A helical surface that mixes hydrophobic patches with charged side chains poses a double problem: a binder must cover the nonpolar groups without stranding the neighbouring charges away from water. Such a site, on a hemerythrin-like domain-containing protein from Micrococcales, was the target of a nanobody. All structures and binding outcomes were computed, and none was measured.

Target sequence: MTTTAGEPQTKLDAEIEAERLTVLRRRRAELLGAINELERALAAPIPGGPLAWVQRVSAALLQLSGDFRDHVELTEGPDGLYGAVIRSTPRLTHQVEKLTQDHATLTELMSDLLTLVGQAAGSFARGESMSDDLDDVRERGTALIAALVRHRQRGSDLMYEGYSVDMGGQD

Starting nanobody: QVQLVESGGGLVQSGDSLRLSCTASGRDAWLFSMGWYRQAPGKRRELVADITFRGKTNYADSVKGRFTISRDNTKDTVYLQMNSLKPEDTAVYYCNANFSALQLEYWGKGTQVTVSS

Modelled complex:
Amino acid sequence: MTTTAGEPQTKLDAEIEAERLTVLRRRRAELLGAINELERALAAPIPGGPLAWVQRVSAALLQLSGDFRDHVELTEGPDGLYGAVIRSTPRLTHQVEKLTQDHATLTELMSDLLTLVGQAAGSFARGESMSDDLDDVRERGTALIAALVRHRQRGSDLMYEGYSVDMGGQD
Amino acid sequence: QVQLVESGGGLVQSGDSLRLSCTASGRDAWLFSMGWYRQAPGKRRELVADITFRGKTNYADSVKGRFTISRDNTKDTVYLQMNSLKPEDTAVYYCNANFSALQLEYWGKGTQVTVSS
Repeated sequence: MTTTAGEPQTKLDAEIEAERLTVLRRRRAELLGAINELERALAAPIPGGPLAWVQRVSAALLQLSGDFRDHVELTEGPDGLYGAVIRSTPRLTHQVEKLTQDHATLTELMSDLLTLVGQAAGSFARGESMSDDLDDVRERGTALIAALVRHRQRGSDLMYEGYSVDMGGQD
Repeated sequence: QVQLVESGGGLVQSGDSLRLSCTASGRDAWLFSMGWYRQAPGKRRELVADITFRGKTNYADSVKGRFTISRDNTKDTVYLQMNSLKPEDTAVYYCNANFSALQLEYWGKGTQVTVSS
């Protein structure tokens, strides 16, 4: 009998691991939905005025940041999946570290973009031109989406290598 | 949609220490600046300390060197360690969370700190 590492102590341990994966799939689906809404908001024409566009982008960003925070907690939290991967498959430690660094970088980008959106709303309220602000929001928003998509793919690769679990678009 | 809950207030003697905690409910406060304001009877509410999600701190001159603000983003909690307390620190202490660029701001109900001489 050589099934030592990762073997459940009881049915309860196996059920806890299955619950974690179910939550992870749900959180990843929620995050993808928030990414897609931000993309739609950024791509929308500016019908009836730039303030409505800014409000939609702002709401999408706030929802995205909350869903991303849930993702960070599930992966990096005290009982998070990244620690479990390192314990079961230590050769993946470098990949976990890169994903963790991505979390910090993406958080900074979200905070910076939220600030820029607020500045655009302020320019509108002062009667100033918003056109440069809106172009900047679109450019940075598109870059954020691209970075989130790449991060999500790297997370899928980690789960496949660590647990033989396919987390891509199928989940 | 953010609610802030303070704890840790009380009655202490001059020179004592006290630690305040404020926990945010709601995912949106994660990227907000958080901090503490205080209001003594008959006085205006004033900033005591704040901290950004990145950890950059700001203190009122009257508390520098005595008070320390810190933040645990995994618990959505901000702390105010208050050392060398003086009677003039007596006030209701309010937790605040804000994202000023979006004009979003939330307040706790406050916790009383009383410093006797």

Residues were numbered sequentially along each chain, not by an antibody scheme. The starting model engaged the target through all three complementarity-determining loops (CDR1, CDR2 and CDR3), with framework residues Asn73 and Asp76 reaching target Arg69. Each design was made from, and compared with, the best one so far, termed the parent. All substitutions were in the binder.

With Leu31→Trp in CDR1, the binder was predicted to bind the target less readily. Leu31 had rested against target Ser111, whereas the variant could not be placed reliably on the target. The much larger indole ring may have been hard to accommodate against the helix.

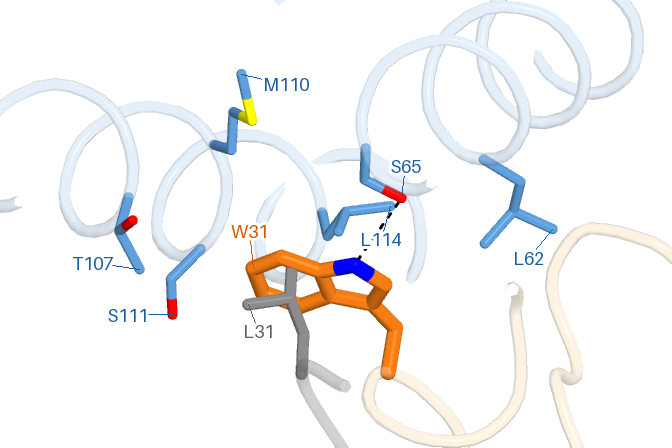
Leu31→Trp near target Ser65, Met110, Ser111 and Leu114, with the old side chain in gray, the new one in orange and target residues in blue. These views use one predicted model apiece and draw its polar contacts as dashes; the text goes by what most predictions agree on, which may be fewer bonds.

Introducing Asp28→Arg in CDR1 brought a decline in predicted binding. Asp28 had only grazed target Leu62, and the variant had no dependable binding geometry. A long cationic side chain beside the binder's own Arg27 may have been unfavourable, but so faint an original contact explained little.

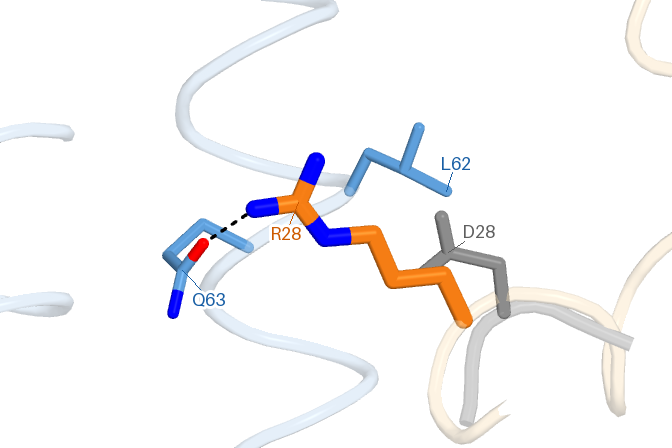
Asp28→Arg with target Leu62 and Gln63.

Compared with the parent, the Leu31→Tyr design was probably the weaker binder. The leucine's contact with target Ser111 gave way to an uncertain placement of the whole nanobody. Together with the tryptophan result, this suggested that a broad, rigid ring fitted here less well than an aliphatic chain.

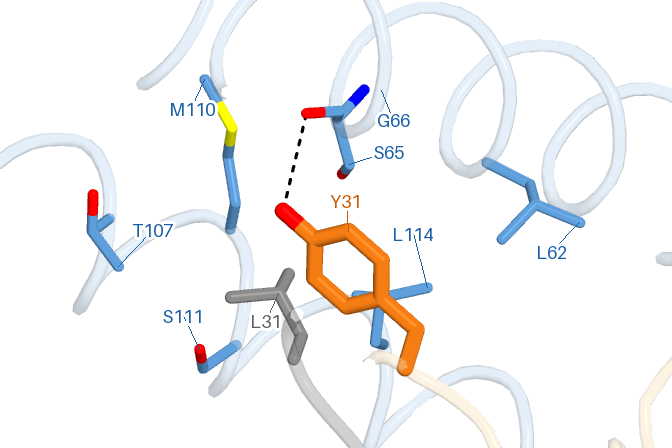
Leu31→Tyr with target Leu62, Ser65, Thr107, Ser111 and Leu114.

The design combining Trp30→Glu in CDR1 with Ala101→Lys in CDR3 lost heavily on predicted affinity. Trp30 had lain against target Ser65, Phe68, Arg69 and Thr107, and Ala101 against Thr115; the variant yielded no trustworthy complex. Both substitutions put charges where nonpolar groups had met the target, and the glutamate also removed a large contact surface, but their effects could not be separated.

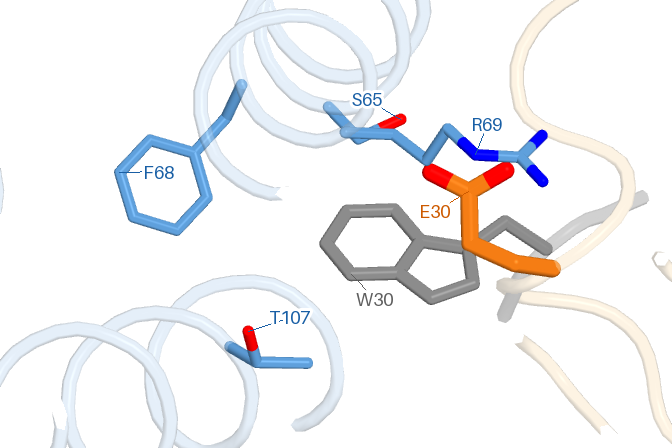
Trp30→Glu, overlaid on the parent's pose, with target Ser65, Phe68, Arg69 and Thr107.

Carrying Arg27→Lys in CDR1, the binder was expected to engage the target far less readily. Arg27 had formed salt bridges with target Asp67 and Asp70 while lying against Gly66 and hydrogen bonding to its backbone. The lysine variant found no well-defined position. Because the charge was retained, the loss pointed to arginine's flat guanidinium group, which can donate hydrogen bonds in several directions at once.

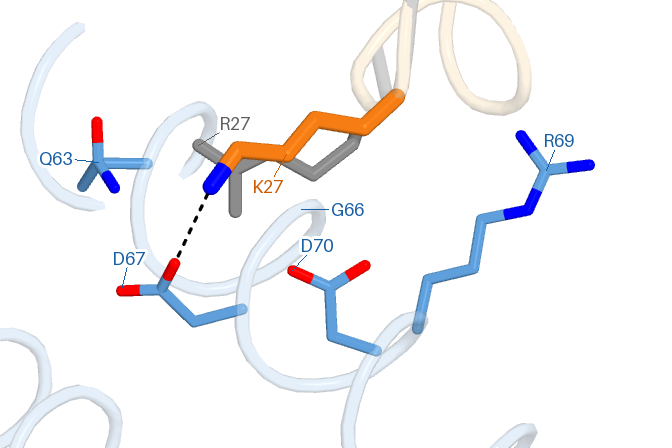
Arg27→Lys with target Gly66, Asp67, Arg69 and Asp70.

Asp28→Glu produced an improvement in modelled binding, and this design became the parent. The longer side chain brushed target Ser65 as well as Leu62, and binder Trp30 gained a hydrogen bond to the Ser65 backbone. Since the glutamate itself made only light contact, the benefit may have come from a better seating of CDR1.

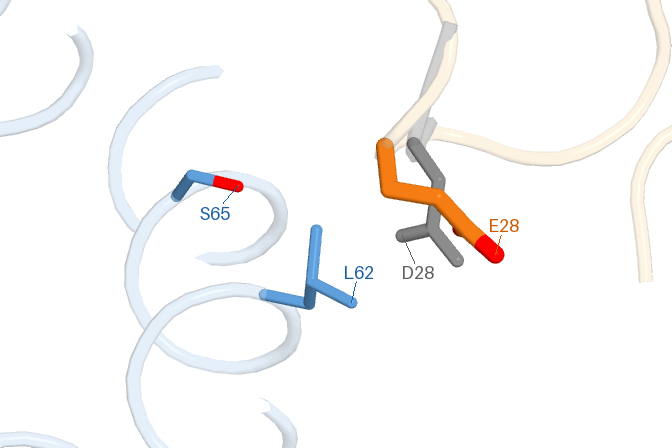
Asp28→Glu with target Leu62 and Ser65.

Relative to the new parent, the design with Leu31→Asn and, in CDR3, Phe99→Asn was probably a much weaker binder. Leu31 had skimmed target Ser65, Thr107 and Leu114, while Phe99 had pressed against Leu114 and Thr115. No reliable arrangement emerged for the variant. Small polar amides would be poor partners for Leu114, although neither substitution was tested alone.

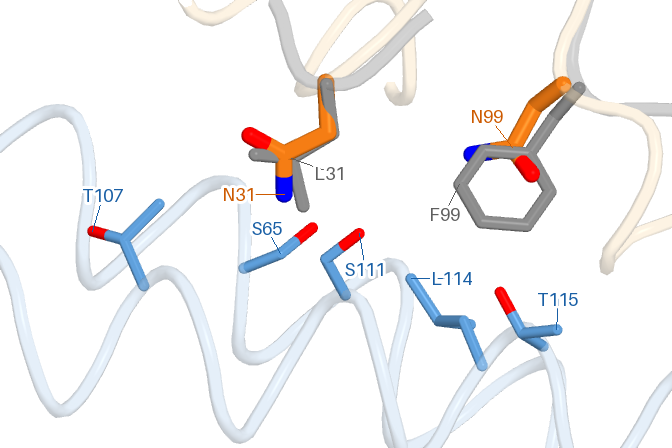
Leu31→Asn and Phe99→Asn, overlaid on the parent's pose, with target Ser65, Thr107, Leu114 and Thr115.

The Ala101→Val design fell behind the parent on computed affinity. Alanine had contacted target Thr115 and Gly118, whereas valine kept only Gly118. With CDR3 in this position, the branched side chain apparently could not sit as closely against the helix.

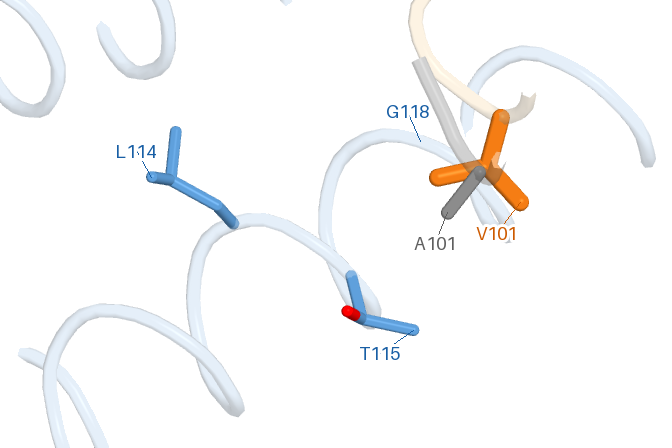
Ala101→Val with target Leu114, Thr115 and Gly118.

With Phe32→Leu in CDR1, the binder was predicted to bind more readily, and the substitution was carried forward. Phe32 had made no persistent target contact, and the leucine only just reached target Leu62. The larger changes lay elsewhere: binder Leu31 settled against Leu114 and binder Phe99 gained Ser58 and Val117, although binder Arg54 lost its salt bridge to Glu108. Removing the ring seemed to let neighbouring residues cover the hydrophobic surface more fully.

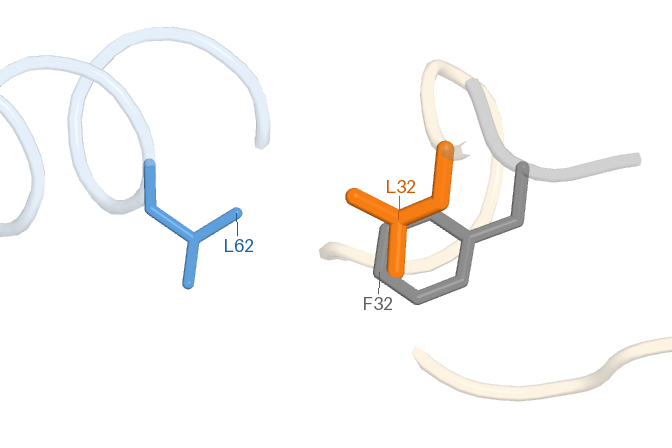
Phe32→Leu with target Leu62.

Introducing Leu31→Phe and Ser33→Pro together in CDR1 caused a large decline in predicted binding. Leu31 had contacted target Met110 and Leu114; phenylalanine kept these and added Ser65, Thr107 and Ser111. Position 33 made no lasting contact as either residue. Binder Trp30, however, lost both its hydrogen bond to the Ser65 backbone and its contact with Thr107. The new ring may have crowded the tryptophan, though an effect of proline on the loop could not be excluded.

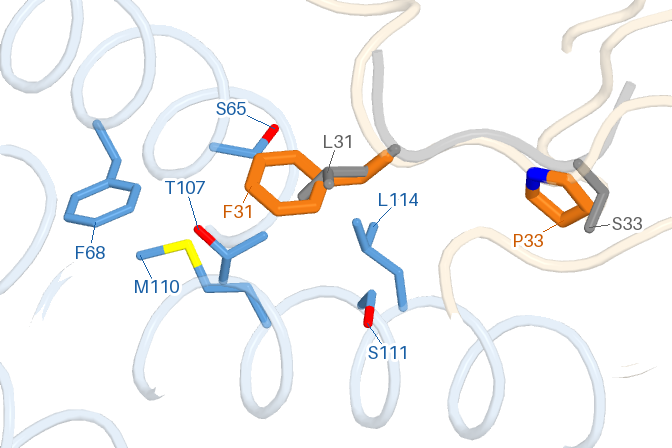
Leu31→Phe and Ser33→Pro with target Ser65, Thr107, Met110, Ser111 and Leu114.

Versus the parent, the design with Phe53→Tyr in CDR2 and Ala101→Val was probably the stronger binder, and it became the next parent. Tyr53 kept the phenylalanine's contact with target Thr107 but not that with Ser111. Ala101 had by then been resting on target Val117, whereas Val101 met Gln55 and Ala121 and made a backbone hydrogen bond to Gln55. Binder Trp30 also gained contact with Ser65. Valine had been unfavourable earlier, so the shifted CDR3 may have offered it a better environment, but the gain could not be assigned to either substitution.

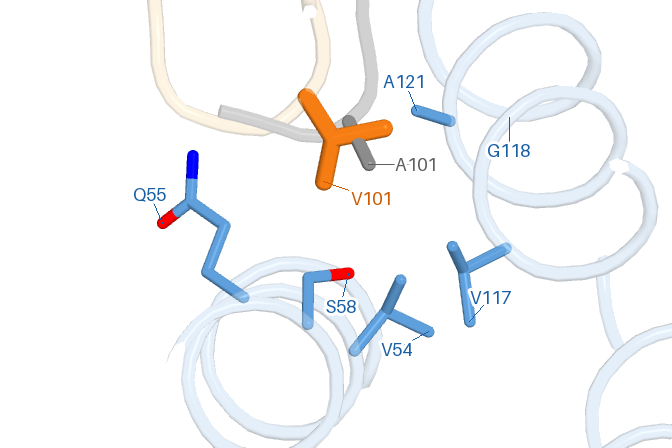
Ala101→Val with target Gln55, Ser58, Val117 and Ala121.

The Val101→Thr design lost by a wide margin on predicted affinity. Threonine only glanced off target Ala121, and the valine's contact and backbone hydrogen bond with Gln55 disappeared. Binder Phe99 lost Val117, and binder Leu102 moved from Gln55 and Ser58 to Ala121. Threonine resembles valine in shape but has a hydroxyl in place of a methyl group, so the added polarity probably unsettled this part of CDR3.

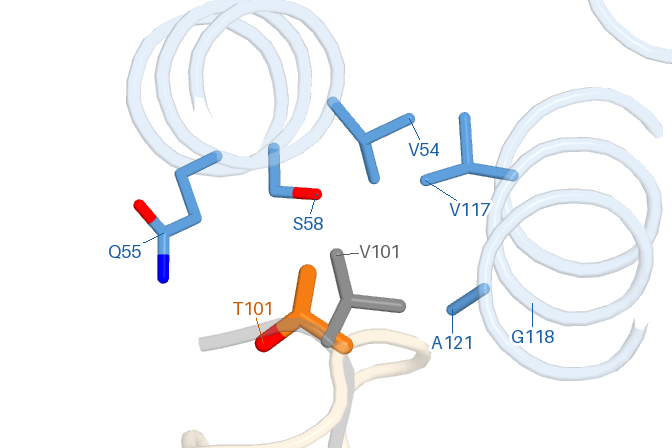
Val101→Thr with target Gln55, Ser58, Val117 and Ala121.

Given Glu28→Leu, Leu31→Ile and Ser33→Pro, the binder was expected to bind more readily, and all three were retained in the new parent. Leu28 lay against target Leu62, as the glutamate had come to do, but offered a wholly nonpolar partner. Ile31 extended the leucine's contact with Leu114 to Met110 and Ser111, and binder Tyr53 gained Ser111. Pro33 again had no stable target contact. Individual contributions were unresolved, but proline was evidently tolerated here, which cast more suspicion on Phe31 in the earlier pairing.

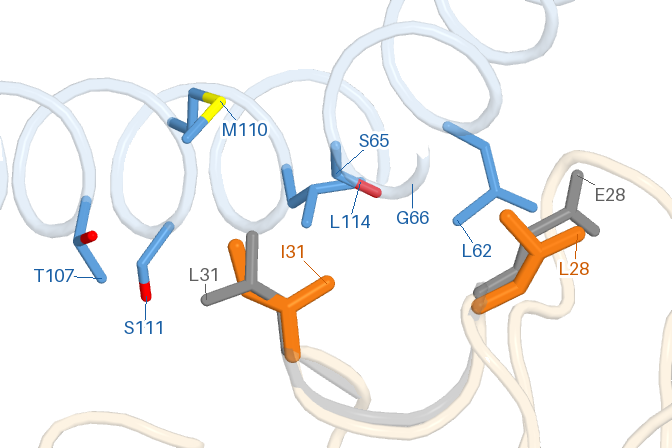
Leu31→Ile and Glu28→Leu with target Leu62, Met110, Ser111 and Leu114.

Combining Ile31→Pro with Arg54→Gln in CDR2 led to a steep decline in modelled binding. Ile31 had covered target Met110, Ser111 and Leu114, while Arg54 had lain along Glu108 and Ser111 and formed a salt bridge with Asp112. The variant could not be positioned with confidence. Proline may have distorted CDR1, and neutral glutamine could not supply the ion pair; either might have accounted for the loss.

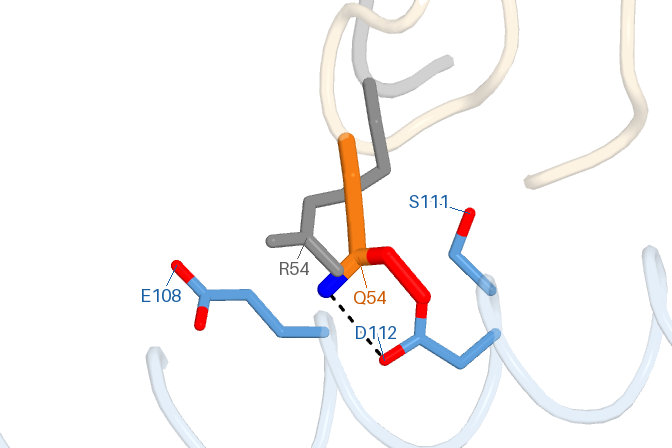
Arg54→Gln with target Glu108, Ser111 and Asp112.

Compared with the parent, the design bearing Arg27→Gly, Trp30→Asp and Arg54→Lys was probably a far weaker binder. It gave no credible bound structure. Glycine removed the side chain that had bridged target Asp67 and Asp70, and aspartate replaced the ring that had spanned Ser65, Phe68, Arg69 and Thr107. Lysine preserved the charge that had paired with Asp112, but its own effect could not be judged alongside such drastic changes.

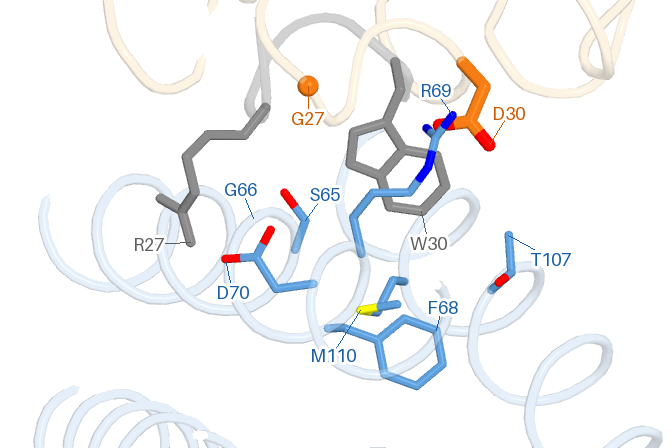
Trp30→Asp and Arg27→Gly, overlaid on the parent's pose, with target Ser65, Gly66, Phe68, Arg69, Asp70 and Thr107.

The best design overall carried Asp28→Leu, Leu31→Ile, Phe32→Leu, Ser33→Pro, Phe53→Tyr and Ala101→Val relative to the start. It was predicted to bind far better than the starting nanobody, and its interface was modelled with confidence.

Final sequence: QVQLVESGGGLVQSGDSLRLSCTASGRLAWILPMGWYRQAPGKRRELVADITYRGKTNYADSVKGRFTISRDNTKDTVYLQMNSLKPEDTAVYYCNANFSVLQLEYWGKGTQVTVSS

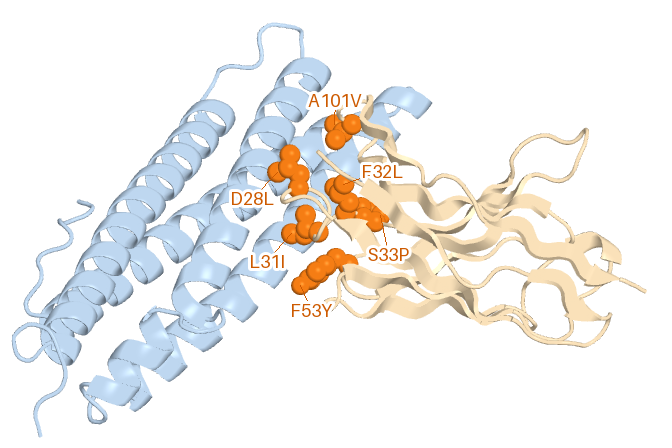
The whole final complex, with the target in pale blue, the binder in pale orange and side chains that differ from the start as orange spheres.

Taken together, the predictions favoured a hydrophobic centre flanked by salt bridges. In CDR1, they favoured arginine at binder position 27 for target Gly66, Asp67 and Asp70, tryptophan at 30 for Ser65, Phe68, Arg69 and Thr107, and a medium-sized aliphatic residue at 31 for Met110 and Leu114. Leucine suited position 32, apparently indirectly, and the best design also used it at 28 against target Leu62. In CDR3, Phe99, Val101 and Leu102 provided nonpolar cover from target Gln55 and Ser58 across to Leu114, Val117 and Ala121, although the value of valine depended on context. An aromatic ring at 53 met target Thr107 and Ser111, while binder Arg54 and Asp76 paired with target Asp112 and Arg69, respectively; none of these positions was tested alone.

The predictions argued against lysine at 27, arginine at 28, aromatic rings at 31 and threonine in place of Val101. On the weaker evidence of combined substitutions, they also disfavoured acidic residues at 30, asparagine at 31 or 99, proline at 31, lysine at 101 and the loss of Arg54.